# Shaping a nanobody's interface with a bacterial phosphoesterase

The target is a phosphoesterase from a Planctomycetota bacterium. Its site spans helices and loops, mixing hydrophobic patches with acidic and basic side chains.

Target sequence: MPATMFAFISDIHSNTEALSTVLADIDARGADKIYCLGDVIGYGPEPRVTLKTIMERCEFSLLGNHEHGAMFYATDFNPKARAAIEWTKAQLNDASFPRDENFRLWNYISEMPETQTVGDIMLVHGSPKDPVRDYTLPGDVADPERMAERYKKMGACRICFVGHSHVPGVYEDGNGFQSPEQVNGQFQVGDKKTIVNIGSVGQPRDGDPRLSYVTYDAEASTVNFHRLDYDYRATMSKIRATELPDYLADRLAVGR

Starting nanobody: QVQLVESGGGLVQPGGSLRLSCAASGIDFEYSIMGWYRQAPGKQRELVARSIPDDFTEYADSVKGRFTISRDNDKSTVYLQMNSLKPEDTAVYYCNIDRGYFARGGDPLSWGQGTQVTVSS

Co-folded model of the target and the binder:
């Protein structure tokens, strides 16, 4: 049977509690395929576990800016974020684990694509303009030419799913930005080019600590936003037990 | 009840410098995305610079290398240092917060009143 319901997750940020919760919800809904839009690692306390889980459960993951920072230079990050990336790299290189396991984790990261197309759907971490680093944020609607460039870069695709900002919502050409609440959790894709930010599973930043992800019914062209409670206090305790800065734990409780 | 107050605009010669300030109140400043936009007469508003917490800053191509955005969380203030100013930089500059979540009443964006920058030759 052809695949008709897709689940999109992103910005897992090494958060095992959130990842386990979202995958259980996806299984209960019976999605045909699961795609990750990047930032599997970074910020959080369990990069190895989350990376293995993504390798097992998703069709693929795109390259996020945190995977890029781990492989190359973290020059785009402030000093505290850079320290968090170095800590993450140390976990992936931990010599107490089998060397072939560490190699498989890095090989998976190195092979992550920057863009992917599934039918008429474009998938990128950042934006159609710059797949890895460019943020798509609600404030961008105040710069119409900036938004127009992104819609143009979608080419023949009608819909683009993105992550990176951790702020879910819909950008529809000519209609600005609408939050998941403003669309009552469901958006019918029409004739206008549309960019959907799916939010963050592991580190929400829209003021709501619940994880965020999206399902897409490809036959009906319907986007559904999902928000789920998860045990973020367990995640916070894990972060505080590491060398990672305490603010990375603190922010989980407020979704900022 | 978010309030943004811009200051530091004025008249300057080409090649000169100005430093804009935006004091914020009524918001959790350290988690907020702070930005500067500008609008020249007859033009659409455009992003100039944006400070994203825990991440890099963004700049419009036309100002890269000349403008620097910075923030002081203790003072709840964002700055725009503008060097090597050109007549094309003449505009009203607006401070902006992009909250990423909605207060009741719906708009994720908060704006200051604007401050005029004029680069005359």
């Amino acid at each position: 049977m052809p695949a008709t319901m897709f689940a999109f997750i992103s910005d897992i940020h090494s958060n095992t509690e959130a990842l386990s919760t979202v995958l259980a919800d996806i299984d209960a809904r019976g999605a045909d395929k699961i795609y990750c839009l990047g930032d599997v690692i970074g910020y959080g306390p369990e990069p190895r576990v989350t990376l293995k889980t993504i390798m097992e459960r998703c069709e693929f993951s795109l390259l996020g800016n945190h995977e890029h920072g781990a492989m190359f230079y973290a020059t785009d990050f402030n000093p505290k974020a850079r320290a968090a990336i170095e800590w993450t790299k140390a976990q992936l290189n931990d010599a107490s684990f089998p060397r072939d396991e560490n190699f498989r984790l890095w090989n998976y990261i190195s092979e992550m694509p920057e863009t992917q197309t599934v039918g008429d759907i474009m998938l990128v971490h950042g934006s159609p303009k710059d797949p890895v680093r460019d943020y798509t944020l609600p404030g961008d609607v105040a710069d119409p030419e900036r938004m127009a460039e992104r819609y143009k870069k979608m080419g023949a695709c009608r819909i683009c799913f993105v992550g990176h900002s951790h702020v879910p919502g819909v950008y529809e050409d000519g209609n600005g930005f609408q939050s998941p609440e403003q669309v009552n959790g469901q958006f019918q894709v029409g004739d206008k080019k549309t960019i959907v930010n799916i939010g963050s599973v592991g580190q929400p930043r829209d003021g709501d600590p619940r994880l965020s992800y999206v399902t897409y019914d490809a036959e009906a062209s319907t986007v559904n936003f999902h928000r789920l409670d998860y045990d973020y206090r367990a995640t916070m305790s894990k972060i505080r037990a590491t060398e990672l800065p305490d603010y990375l734990a603190d922010r989980l409780a407020v979704g900022r | 009840q978010v309030q943004l107050v811009e200051s530091g605009g004025g008249l300057v010669q080409p090649g000169g410098s100005l430093r804009l300030s935006c004091a914020a109140s009524g918001i959790d400043f350290e988690y907020s995305i702070m930005g500067w936009y500008r609008q020249a007469p007859g033009k659409q508003r455009e992003l100039v610079a944006r400070s994203i917490p825990d991440d890099f800053t963004e700049y419009a191509d036309s100002v890269k290398g000349r403008f620097t955005i910075s923030r002081d969380n203790d003072k709840s203030t964002v700055y725009l240092q503008m060097n090597s100013l050109k007549p094309e930089d003449t505009a009203v500059y607006y401070c902006n917060i992009d909250r990423g979540y909605f207060a009741r009443g719906g708009d994720p964006l908060s704006w200051g009143q604007g401050t005029q920058v004029t680069v005359s030759s």

Numbering is sequential along each chain, without an antibody scheme. All structures are modelled, and binding outcomes are predicted from them rather than measured. Each variant alters the running best, initially the starting nanobody.

## CDR2 and its charged partners

F56L/F102Y changes binder F56, which rests against target D76 and Y135, and binder F102, which has no steady partner. Predicted binding is on par with that of the running best, so neither change is kept. Binder L56 only grazes its neighbours, and Y102 just reaches target D206, suggesting that neither phenylalanine is essential.

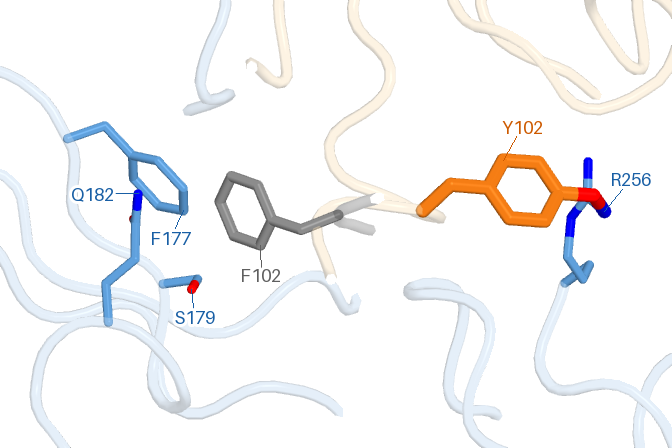
F102Y is shown near target F177, S179, Q182 and R256, with the old side chain gray, the new one orange and target residues blue. The close-ups each come from a single predicted structure, whose polar contacts are dashed; the discussion ignores those that don't recur across predictions.

R50V/D54E alters two charged positions. Binder R50 forms a salt bridge with target D140, while binder D54 pairs with target R251 and hydrogen-bonds to target Y247. The variant is predicted to underperform the running best by far. No reliable pose emerges, so disrupted charge pairing is only a possible explanation.

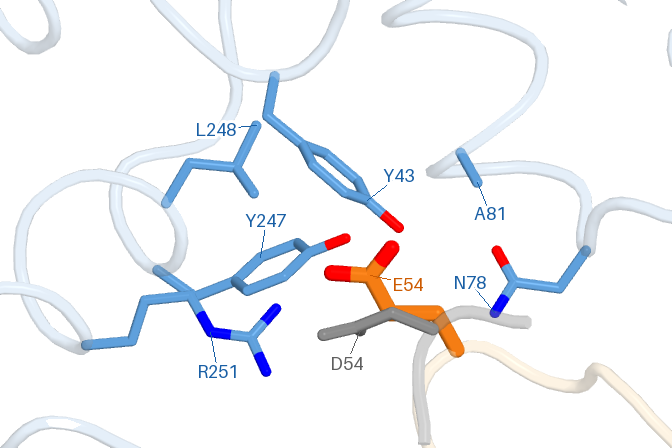
D54E is overlaid on the earlier pose beside target Y43, Y247 and R251.

D28I/R50H/D54G/F56P replaces the same salt-bridging residues, the ring beside target Y135, and binder D28, which skims target R256. The computed consequence is a large loss of binding. The pose is again uncertain, but glycine and proline may reshape CDR2 just as it loses its charges.

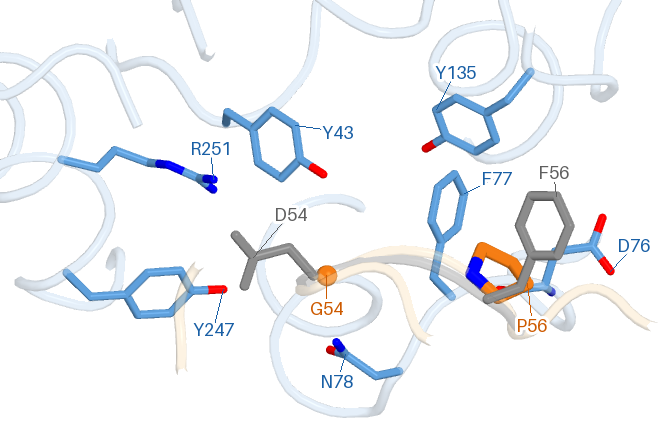
D54G and F56P are overlaid on the earlier pose near target D76, Y135, Y247 and R251.

D54A/D55T removes the acid facing target R251 and the one hydrogen-bonded to target Y135. This variant is expected to bind less tightly than the running best. Binder A54 still touches target Y247, and binder T55 bonds to target Y43, N78 and R205. These bonds apparently cannot make up for the lost carboxylates.

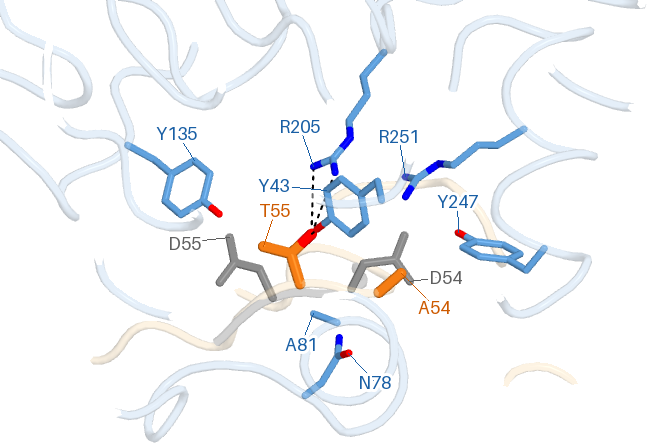
D54A and D55T are shown among target Y43, Y135, R205, Y247 and R251.

## CDR3 and the neighbouring loops

F102G/P108L changes the unpartnered phenylalanine and a proline lying against target P138. Predicted affinity improves, and this variant becomes the running best. Binder L108 reaches target F177, while binder G102 makes no lasting contact. Leucine against an aromatic ring is a plausible hydrophobic gain, although either change could be responsible.

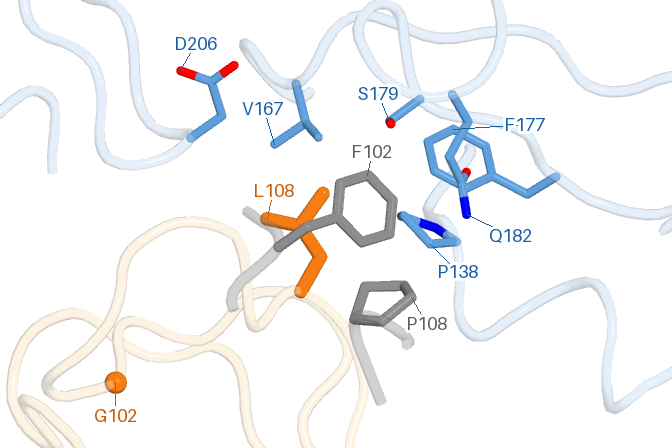
P108L and F102G are shown with target P138, V167, F177 and D206.

E58L/Y101K replaces a glutamate paired with target R146 and a tyrosine lying across target D206, G207 and R256. Modelled binding is far worse than that of the running best. Both new side chains hardly reach the target, so the cost probably reflects losing a salt bridge and broad aromatic packing together.

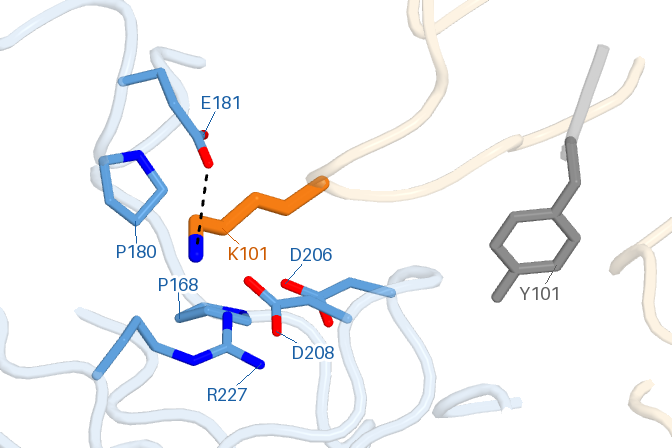
Y101K is shown near target E181, D206 and D208, with the old binder overlaid on the new pose.

D28T/I33V/I52D/L108Q changes residues that touch target R256, L137, Y135 and F177, respectively. It matches the running best in predicted binding and is not carried forward. Binder T28 and D52 hydrogen-bond to the same partners, V33 loosens its contact, and Q108 disengages. A new salt bridge from binder D54 to target R205 may offset the lost packing.

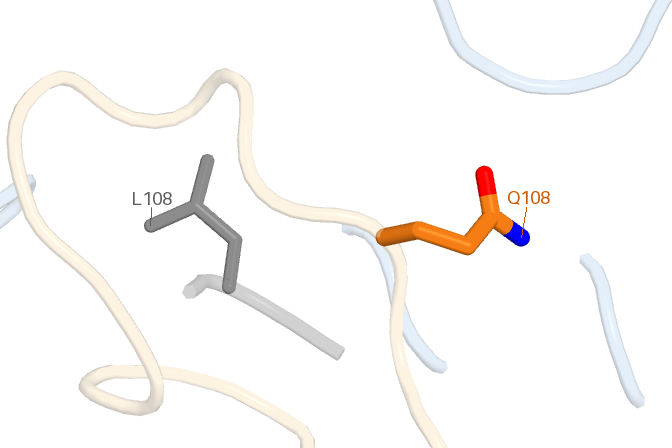
L108Q is shown with the old binder overlaid on the new pose and no target residue near enough to draw.

Y31S/F56W/D98Y/G102L alters a tyrosine against target R251 and R256, the ring beside target Y135, an aspartate against target L137, and a free glycine. The predicted result is a loss of binding. Binder W56 bonds to target Y135, and binder Y98 meets target P138, V167 and F177. However, the pose shifts and binder I33 and L47 lose packing, suggesting that the larger rings fit at a cost elsewhere.

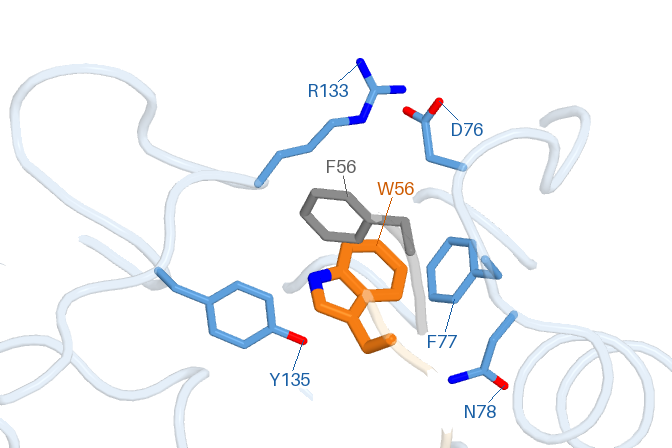
F56W is shown beside target D76, F77, R133 and Y135.

## Around target Y135 and R205

D55E/A103G lengthens the acid bonded to target N78 and Y135 and trims an alanine with no steady contact. The variant is expected to bind less tightly than the running best. Binder E55 gains a salt bridge to target R205, while binder D98 leaves target L137. The contacts do not readily explain the decline, though glycine might loosen CDR3.

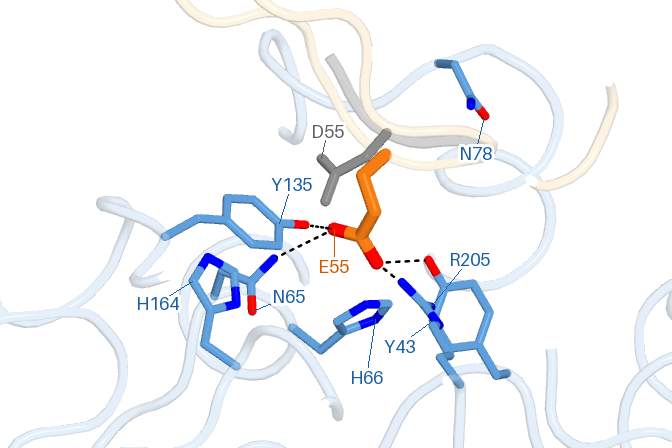
D55E is shown among target Y43, N78, Y135 and R205.

S32D/I33V/D55E/L109N combines that longer acid with changes to binder S32, which lacks a partner, I33, which touches target L137, and L109, which touches target P138 and G139. Predicted affinity improves over the running best, and all four changes are kept. Binder D32 and E55 form salt bridges with target R256 and R205, respectively. Binder V33 retains its packing, and N109 bonds to the backbone of target G139. Charge pairing may help, but D55E also appeared in a weaker variant, so its companions evidently matter.

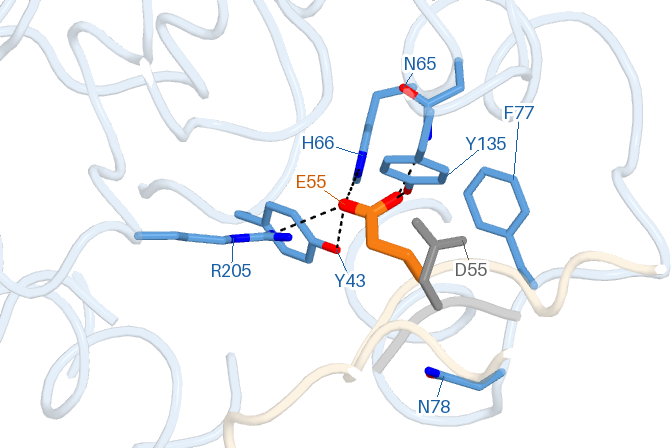
D55E is shown with target N65, H66, N78, Y135 and R205.

R50Y/E55N/G100V/G102S removes the charges paired with target D140 and R205 and enlarges two glycines that brush the target. Computed binding is far worse than that of the running best. With no dependable pose, we can only suspect broken salt bridges or a crowded CDR3.

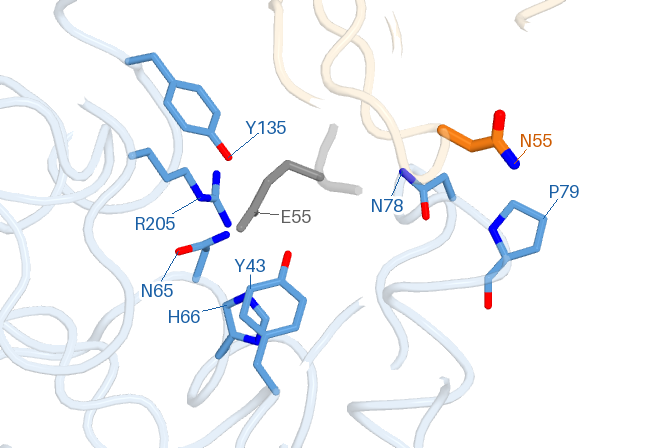
E55N is overlaid on the earlier pose near target Y43, N78, Y135 and R205.

## The loops' aromatic residues and glycines

E30P/Y31G/Y101F/A103T changes a free glutamate, a tyrosine against target R256, another hydrogen-bonded to target R205, and an alanine against target D206. It falls far short of the running best in predicted binding. Binder P30 and G31 have no steady contacts, F101 keeps its packing but loses the hydrogen bond, and T103 gains a backbone bond. A disturbed CDR1 and the missing hydroxyl may both contribute.

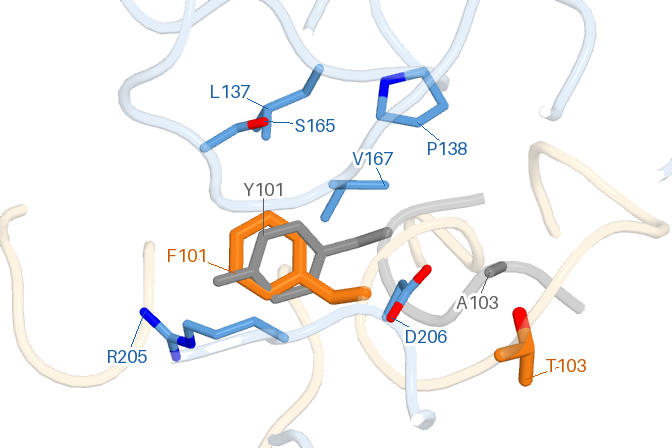
Y101F and A103T are shown beside target L137, V167, R205 and D206.

F56Y/G102L adds a hydroxyl to the ring against target D76 and Y135 and replaces a glycine skimming target R205, D206 and G207. The prediction is a gain in binding, making this the running best. Binder Y56 keeps its packing, adds target F77, and hydrogen-bonds to target H164 and the backbone of target R133. Tyrosine seems to suit this partly polar recess. Binder L102 has no steady partner but could act indirectly, since neighbouring Y101 now bonds to target R256.

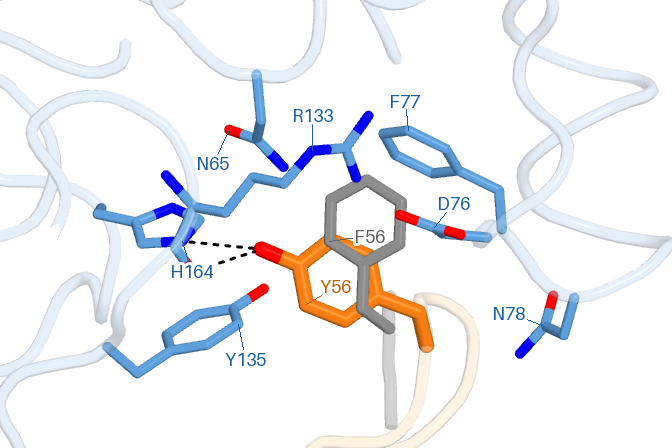
F56Y is shown among target D76, F77, R133, Y135 and H164.

G100R/G105P replaces one glycine lightly touching target P138 and F177 and another grazing target Q182. This variant is expected to bind far less tightly than the running best. Binder P105 settles against target Q182, while binder R100 meets target L137 and V167 but lies close to target R205 and R251. Repulsion between arginines is a likely cost, and proline may also strain the loop.

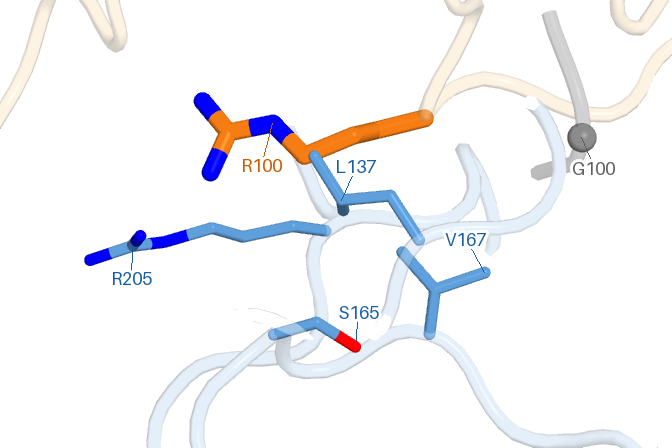
G100R is shown near target L137, V167 and R205, with the old binder overlaid on the new pose.

## The whole interface

The best design is the F56Y/G102L variant, predicted to bind far better than the start. Altogether it carries S32D/I33V/D55E/F56Y/F102L/P108L/L109N.

Final sequence: QVQLVESGGGLVQPGGSLRLSCAASGIDFEYDVMGWYRQAPGKQRELVARSIPDEYTEYADSVKGRFTISRDNDKSTVYLQMNSLKPEDTAVYYCNIDRGYLARGGDLNSWGQGTQVTVSS

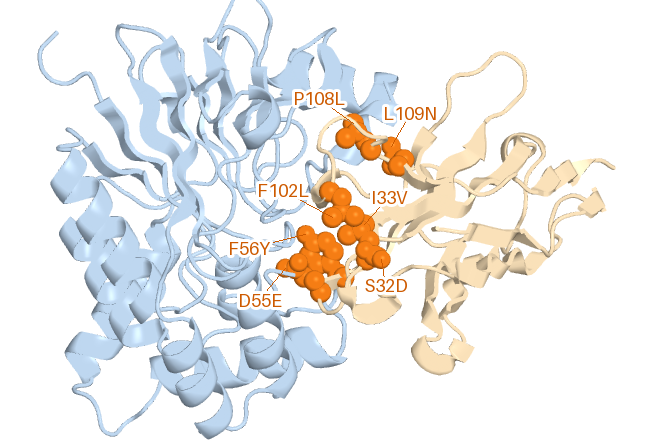
The final complex shows the target in pale blue, the binder in pale orange and side chains that differ from the start as orange spheres.

Because changes came in groups, preferences at single positions remain inferences. The predictions favor acids at binder positions 32, 54 and 55, which in the final model meet target R256, K80 and R205, respectively. They also favor keeping binder R50 opposite target D140 and binder E58 opposite target R146.

Around these charges, they favor tyrosines at binder positions 31, 56 and 101, a small hydrophobic residue at 33 against target L137, leucine at 108 against target F177, and asparagine at 109 for the backbone of target G139.

They argue against replacing binder R50 or D54, giving up binder Y31 or Y101, or placing a positive charge at binder position 100, beside the target's arginines.